The target is a ribonuclease H from Actinomycetes, shown here as a sequence that may be only one domain of the protein. Enzymes of this family cut the RNA strand of RNA–DNA hybrids. The binder is a minibinder of 88 residues. Everything below is computed rather than measured: a structure prediction model supplies the poses, and its score for the interface, not a laboratory assay, decides how each variant fares.

Target sequence: MILAATDGATLPTNPGPAAWAFVLDDDGTPGVPVSGAIGWGTNQIAELTAVREVLKATTGPIEIRSDSLYAIKCLTIWHHRWRVNGWLNAKKRPVENRALIEEILGLLGGRDVRFVHVKAHQVGGDPYNAVADRAANAAARACRATRPPEPPFGELDLGLR

Starting binder sequence: RSLLELLRENGEAIPDYRLPERGPDTPPGERPPRRNPALVIRLIRRDGREHLEISLGNPRVRMVFEATPESVAWAEATVEELAALARQ

Here is the predicted structure of the unmutated complex.
């Protein structure tokens, strides 16, 4: 089983300059993380994107450690409700990030995937989460330095939806 | 009886009935429709602490989180909602 951790970040605001990261186990310790810029996005987009990228980079059974209950619940539980109700949230509005969530659900397919929730920023916490967190924040700082354009009002959800 | 007490006693809970697929003598094209999503909840131990493991609809994709009063309450509320949807 592959062991991975994912994380997303936005800096200095949410929404704002956004980035994702993942790290794989390398013989019992965290390996070299992989990261990338999103541009302008939300923390939710960043967390989902990190999961998408680790799934694209790997094959076979995988454990994905994440501090995002949002991403985990989207991919394990909430999409079953959304499929029945036409992808509406509790306020009867379109579910945010639907296109990205559906893309990731397609990547899950017949794959054996375990999402493990870990608490963020814990002393003595999960070392894989810590590496992914540092990499995501570093990538978000680099993304911020490029000054990504803020989308017009009302278009915040136009990312990889 | 709470979900956690049930799980400590049994190791897992399957709130909905799951029909087995028909055997090899089922005529082609006469597969029974699926009646319920497979909802399975397990109590597992990680790093010396109790965790819930949940799968719904796809037994190959699971979520795992520490069992706390808050997370167990969420699981109980979510199980009832999803079980109700599965009966439609």
């Amino acid at each position: 089983m592959i062991l991975a951790a994912t994380d997303g970040a936005t800096l200095p605001t949410n929404p704002g300059p956004a980035a994702w990261a993942f790290v794989l186990d390398d013989d019992g310790t965290p390996g070299v993380p992989v990261s990338g810029a999103i541009g302008w996005g939300t923390n939710q987009i960043a967390e989902l994107t990190a999961v998408r990228e680790v799934l694209k980079a790997t094959t076979g059974p995988i454990e994905i450690r994440s501090d995002s209950l949002y991403a985990i619940k989207c991919l394990t539980i909430w999409h079953h409700r959304w499929r029945v109700n036409g992808w509406l949230n509790a306020k009867k509005r379109p579910v945010e990030n639907r296109a990205l969530i559906e893309e990731i659900l397609g990547l899950l397919g017949g794959r054996d995937v375990r999402f493990v929730h870990v608490k963020a920023h814990q002393v003595g916490g999960d070392p894989y989460n810590a590496v992914a967190d540092r990499a995501a924040n570093a990538a978000a700082r680099a993304c911020r330095a490029t000054r990504p354009p803020e989308p017009p009002f009302g278009e915040l959800d136009l990312g990889l939806r | 009886r709470s979900l956690l007490e049930l799980l400590r006693e049994n190791g897992e809970a399957i709130p909905d009935y799951r029909l087995p697929e028909r055997g090899p003598d089922t005529p082609p094209g006469e597969r029974p429709p699926r009646r319920n999503p497979a909802l399975v909840i397990r109590l597992i131990r990680r790093d010396g602490r109790e965790h819930l493991e949940i799968s719904l609809g796809n037994p190959r994709v699971r979520m795992v989180f520490e069992a706390t009063p808050e997370s167990v309450a969420w699981a109980e509320a979510t199980v009832e909602e999803l079980a109700a949807l599965a009966r439609q």

In the predicted complex, the binder's fourth strand lies alongside a target strand. Backbone hydrogen bonds run from the binder's Arg60, Arg62 and Val64 to the target's Val113, Phe115 and His117. Next to this seam, the binder's Leu56 and Met63 rest on a target helix around Ile77 and His80, and the binder's second helix brings Trp74, Glu81, Leu82 and Leu85 to the same region. Charge matters too, because this face of the target is rich in arginine. The binder's Glu81 forms a salt bridge with the target's Arg81, while its Arg46 pairs with the target's Glu63 and its Arg62 with Asp112. This design is the first template, and each step changes one residue of the current template.

The first step is V64P, in the fourth strand. Val64 touches the target's Arg114 and Val116 with its side chain, and its backbone hydrogen-bonds to Phe115 and His117. All told, the V64P variant is predicted to bind the target far more weakly, so the template stands. The pose shifts, Pro64 keeps only a contact with His117, and the distant salt bridge from the binder's Arg46 to Glu63 is lost. Proline cannot offer the full backbone hydrogen bonding of an ordinary strand residue, which probably disrupts the pairing here.

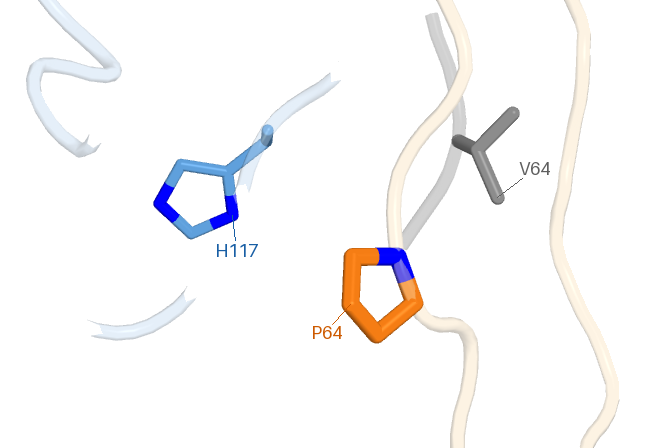
V64P beside the target's His117, with the old side chain in gray, the new one in orange and the target in blue, and the old binder laid onto the new pose. Here and below, any dashes link polar atoms that lie close in one sampled model; the description keeps to bonds found in a majority of the models.

Next comes E53D, in the third strand, which shortens an acidic side chain by one carbon. Glu53 makes only slight contact with the target's Arg114. The mutation is predicted to hurt binding badly, and the template is kept. The model no longer settles on a reliable pose, so there are no new contacts to read. The charge is unchanged and the old contact was minor, so the contacts do not explain so large a loss.

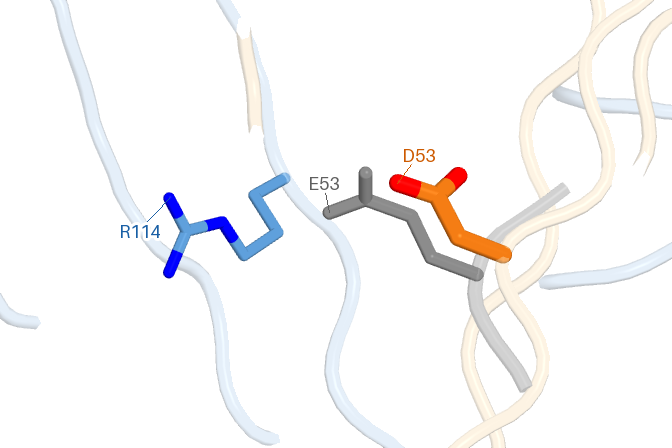
E53D near the target's Arg114, with the variant laid onto the earlier design's pose.

The third step, E81R, reverses a charge on the second helix. The binder's Glu81 packs against the target's Arg81 and forms a salt bridge with it. With E81R, predicted binding worsens greatly, and Glu81 stays in the template. Again the model finds no dependable pose. The likely reason is electrostatic: an arginine here would face the target's own arginine, replacing attraction with repulsion.

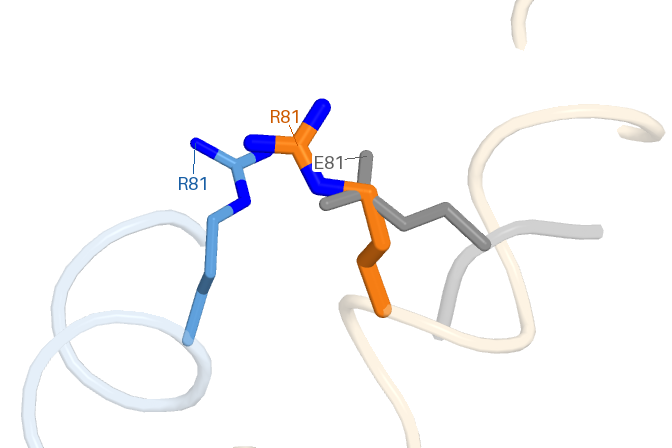
E81R facing the target's Arg81, with the variant laid onto the earlier design's pose.

R62I returns to the fourth strand. Arg62 forms a salt bridge with the target's Asp112, sits close to the like-charged Arg114, and pairs through its backbone with Val113 and Phe115. The variant is predicted to bind about as strongly as the template, which is not replaced. Ile62 keeps the backbone pairing but loses the salt bridge. Relief from the nearby Arg114 may offset that loss, and the binder's Arg60 now also reaches Arg111 and Asp112.

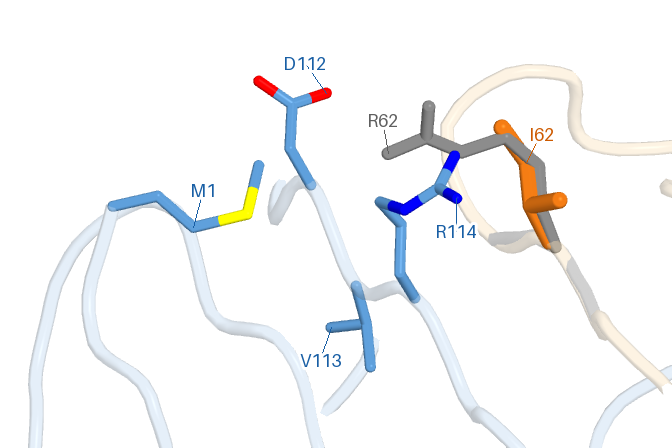
R62I beside the target's Met1, Asp112, Val113 and Arg114.

R60W changes the loop residue that leads into the same strand. Arg60 packs on the target's Gly110, its side chain hydrogen-bonds to that residue's backbone, and its own backbone pairs with Val113. All told, the R60W variant is predicted to bind far more weakly, and the template remains as it was. No trustworthy pose emerges. Tryptophan is bulky and lacks arginine's charge, so it may simply fit poorly here, though without a pose this is only a guess.

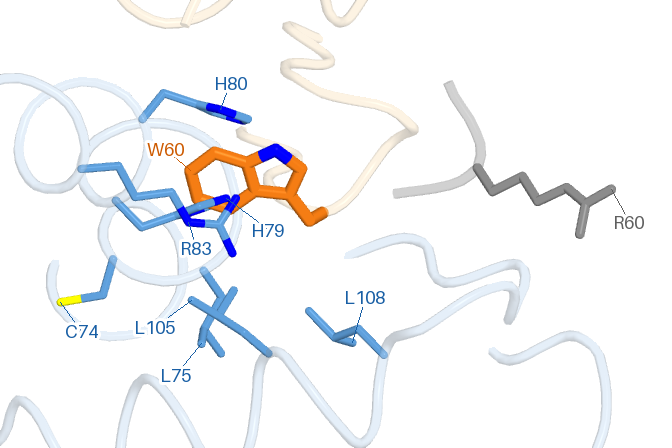
R60W with the target's Cys74, Leu75, His79, His80, Arg83, Leu105 and Leu108, the variant laid onto the earlier design's pose.

V64A revisits the position of the first step, trimming the side chain that touches the target's Arg114 and Val116. In the prediction this mutation seems not to matter for binding, and Val64 is retained. Ala64 loses those side-chain contacts but keeps both backbone hydrogen bonds, to Phe115 and His117. Set beside V64P, this suggests that the backbone pairing counts for more here than the bulk of the side chain.

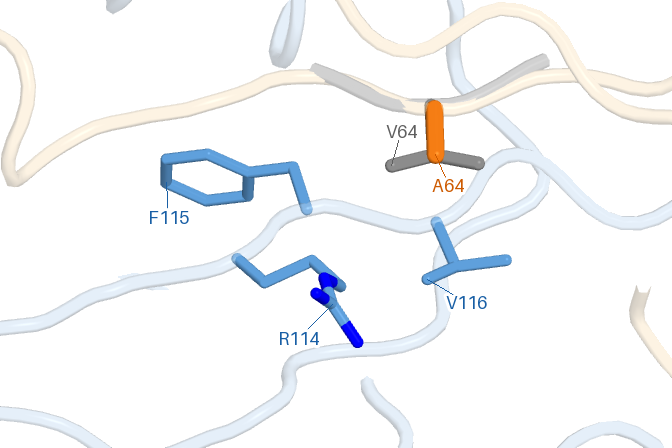
V64A beside the target's Arg114, Phe115 and Val116.

R60Q likewise returns to an earlier position, replacing the arginine at Gly110 with a shorter, uncharged but still polar side chain. Predicted binding holds, and the template is unchanged. Gln60 gives up the contacts with Gly110, packs on Arg111 instead, and keeps its backbone pairing with Val113. Neither the positive charge nor the bond to Gly110 therefore seems essential, which points to tryptophan's size or shape as the likelier problem in R60W.

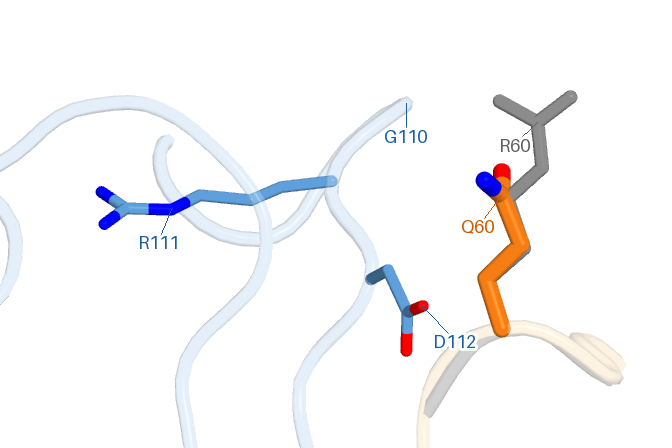
R60Q beside the target's Gly110, Arg111 and Asp112.

P15F alters the binder's first strand, at a residue with no lasting contact with the target. The variant is predicted to bind more strongly than the running best, so it becomes the new template, and Phe15 is carried forward. Phe15 does not touch the target either. The one recorded gain is elsewhere, where the binder's Glu21 now packs against the target's Arg83. Those opposite charges suit each other, but the contacts do not show how residue 15 brings this about.

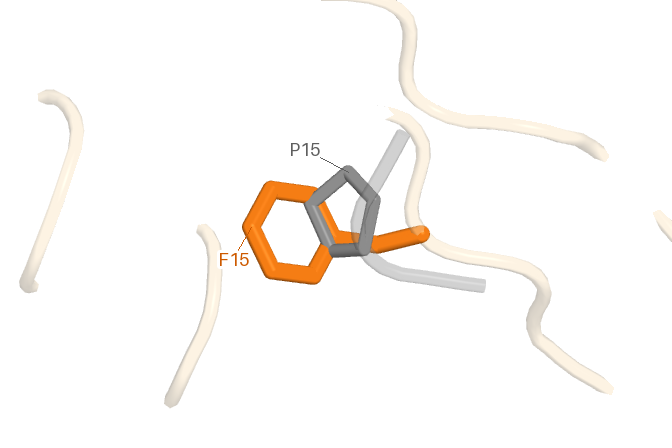
P15F in the binder's first strand, with no target residue close enough to be drawn.

L6I swaps one greasy residue for another of the same size in the first helix, away from the target. All told, the L6I variant is predicted to bind the target no differently, and the template keeps Leu6. Ile6 makes no lasting contact either, so a neutral result is unsurprising.

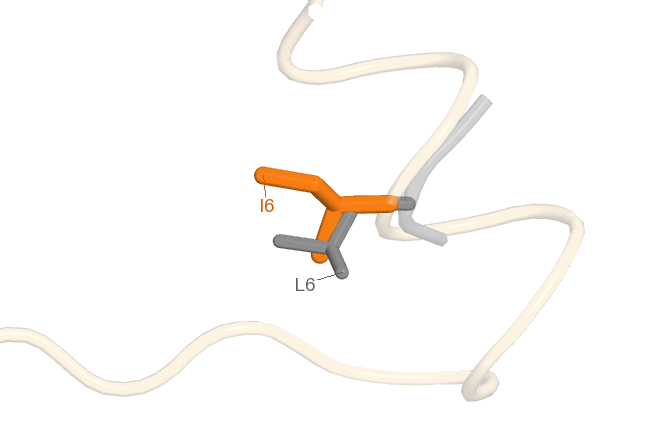
L6I in the binder's first helix, with no target residue close enough to be drawn.

L56F enlarges a residue of the third strand. Leu56 packs on the target's Ile77 and His80, and its backbone hydrogen-bonds to His80. The prediction is that this mutation makes little difference to binding, and Leu56 stays. Phe56 preserves all of these contacts. The binder's Trp74 gains Ile77, while Glu21 loses its contact with Arg83. An aromatic ring seems to suit this greasy patch about as well as leucine does.

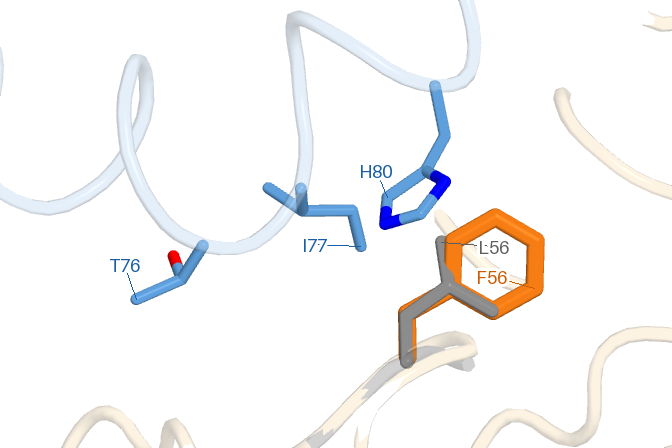
L56F beside the target's Thr76, Ile77 and His80.

R22K exchanges one basic residue for another in a loop, where the backbone of Arg22 pairs with that of the target's Arg83. Predicted binding holds, and the mutation is not carried forward. Lys22 keeps the backbone bond and adds a contact with Gly86, while the binder's Arg60 regains a side-chain hydrogen bond to the backbone of Gly110. With charge and pairing both conserved, little seems to be at stake.

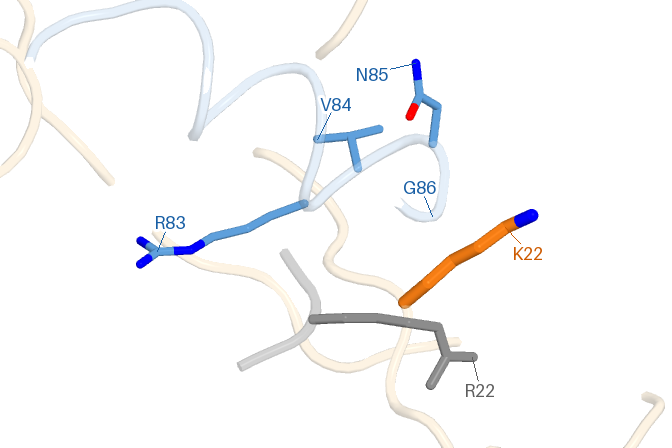
R22K beside the target's Arg83, Val84, Asn85 and Gly86.

L39W places a large aromatic residue in the second strand, where Leu39 only grazes the target's Ile77. The variant is predicted to bind less strongly than the running best, so Leu39 remains. Yet Trp39 packs more fully on Ile77, and no contact is recorded as lost. The contacts therefore do not explain the decline, though the bulk of tryptophan may carry a cost that they do not show.

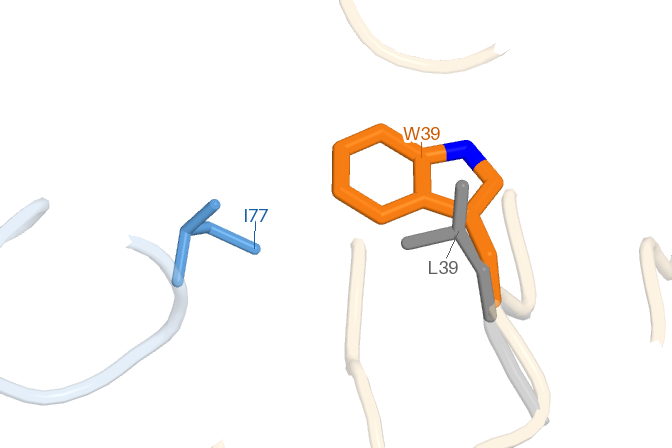
L39W beside the target's Ile77.

R46E reverses a charge in the second strand. Arg46 forms a salt bridge with the target's Glu63 and packs on Val116, but also lies near the like-charged Arg65 and Arg114. All told, the R46E variant is predicted to bind about as well as the template, which keeps its arginine. Glu46 now sits near Glu63, an unfavorable pairing, but gains a salt bridge with Arg114. One attraction appears to stand in for the other.

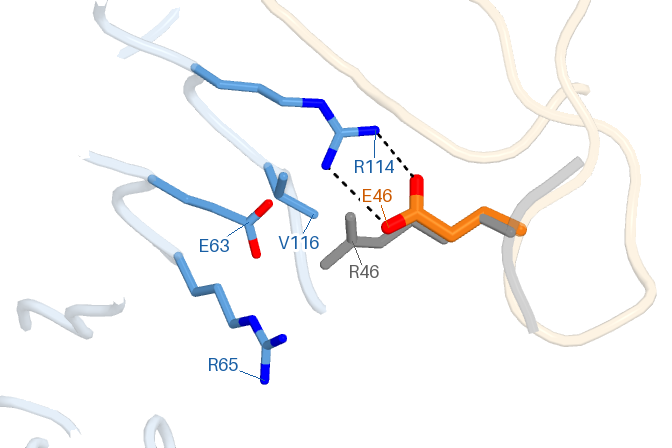
R46E beside the target's Glu63, Arg65, Arg114 and Val116.

R46A removes the side chain at that position almost entirely, and with it the salt bridge to Glu63 and the contact with Val116. This too seems not to matter for predicted binding, and the template stays put. Ala46 has no lasting contact with the target. As arginine, glutamate and alanine all fare alike, the salt bridge probably adds little overall, perhaps because Arg46 also sits near two target arginines.

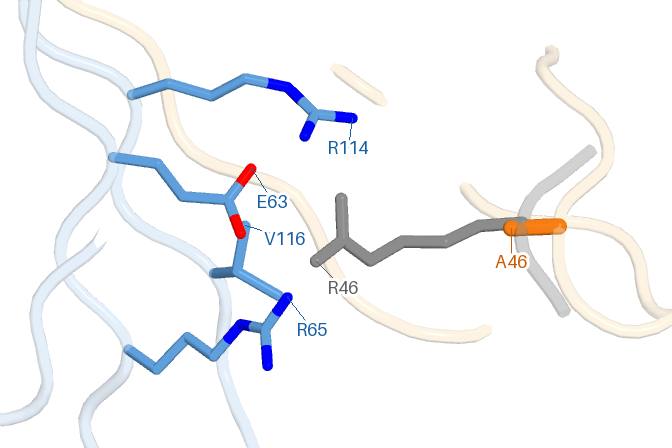
R46A beside the target's Glu63, Arg65, Arg114 and Val116.

L56R puts a charged side chain where Leu56 packs on Ile77 and His80. Predicted binding worsens, and Leu56 is kept. Arg56 retains the old contacts and even adds a side-chain hydrogen bond to the backbone of Ile77. Glu21 loses its contact with Arg83, but the same loss accompanies L56F without harm. The likelier cause is the cost of placing a charge in a largely greasy setting.

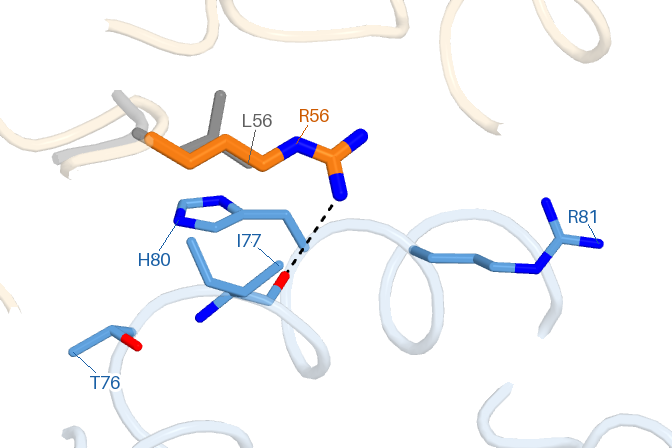
L56R beside the target's Thr76, Ile77, His80 and Arg81.

R62L tests a second greasy side chain in place of the arginine that pairs with Asp112. The variant is predicted to bind as strongly as the running best, and Arg62 stays in the template. As with isoleucine, Leu62 loses the salt bridge but keeps the backbone bonds to Val113 and Phe115, and the binder's Arg60 reaches Arg111 and Asp112. The backbone pairing again looks more important than the charge.

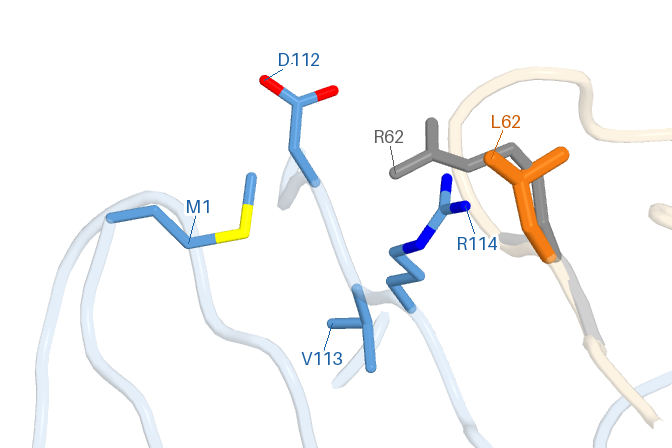
R62L beside the target's Met1, Asp112, Val113 and Arg114.

V61I adds one carbon to a fourth-strand residue that packs on the target's Leu108 and Phe115. All told, the V61I variant is predicted to bind no differently, and Val61 is retained. Ile61 still packs on Leu108 but trades Phe115 for Val113. One greasy contact replaces another, which fits the neutral result.

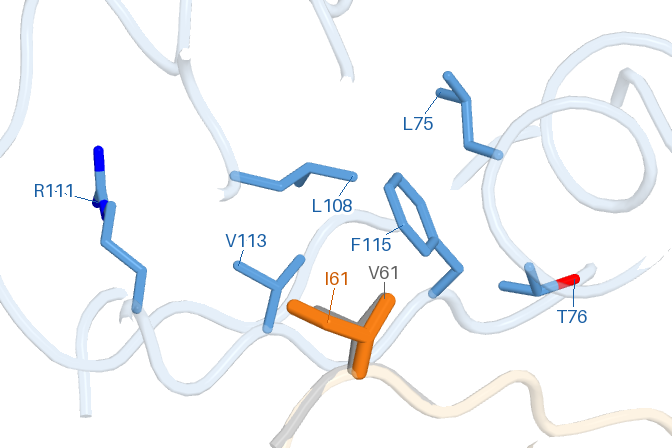
V61I beside the target's Leu75, Thr76, Leu108, Arg111, Val113 and Phe115.

P37L changes a second-strand residue that has no lasting contact with the target. The mutation seems to help binding in the prediction, and Leu37 joins Phe15 in the template. Leu37 packs on the target's His80, and the binder's Arg35 now hydrogen-bonds to the same histidine. Glu21 forms a salt bridge with Arg83, and Arg22 packs on Asn85. A flexible, greasy side chain that reaches the target is a plausible source of the gain, though the neighboring changes may share in it.

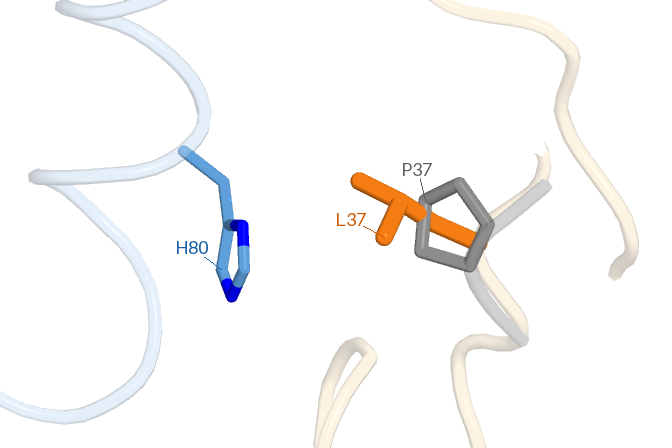
P37L beside the target's His80.

The best design overall is this last one, which carries P15F and P37L. It is predicted to bind far more strongly than the starting design, and its modelled interface is confident.

Final binder sequence: RSLLELLRENGEAIFDYRLPERGPDTPPGERPPRRNLALVIRLIRRDGREHLEISLGNPRVRMVFEATPESVAWAEATVEELAALARQ

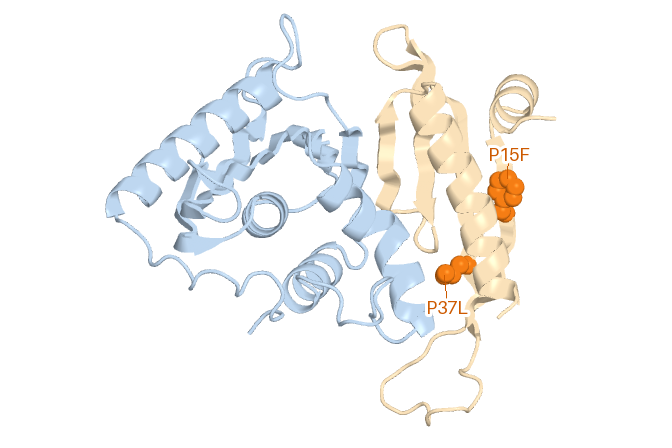
The whole final complex, with the target in pale blue, the binder in pale orange, and the side chains that differ from the start, Phe15 and Leu37, as orange spheres.

What the predictions favor for this target is, first, a binder strand that pairs cleanly with the target's 113–117 strand. Binder residues 60, 62 and 64 carry that pairing through their backbones, and their side chains have some freedom: arginine or glutamine at 60, arginine, isoleucine or leucine at 62, valine or alanine at 64. Proline at 64 and tryptophan at 60 are to be avoided. Position 61 accepts valine or isoleucine against Leu108.

Second, the surface around the target's Ile77 and His80 favors greasy side chains. Leucine and phenylalanine serve equally at 56, where arginine does worse, and leucine is better than proline at 37. More bulk is not always better, since tryptophan at 39 gains contact and still loses ground.

Third, the target's arginines favor acidic partners. Glu81 should not become arginine opposite Arg81, and Glu21 meets Arg83 in the final design, although position 21 itself is never varied. Not every salt bridge counts, however: position 46 tolerates arginine, glutamate or alanine. At 22, lysine does as well as arginine.

Two preferences remain without a clear explanation. Glutamate is strongly favored over aspartate at 53, and phenylalanine over proline at 15, though neither residue has more than a slight contact with the target. Such positions are worth testing even when they seem to lie outside the interface.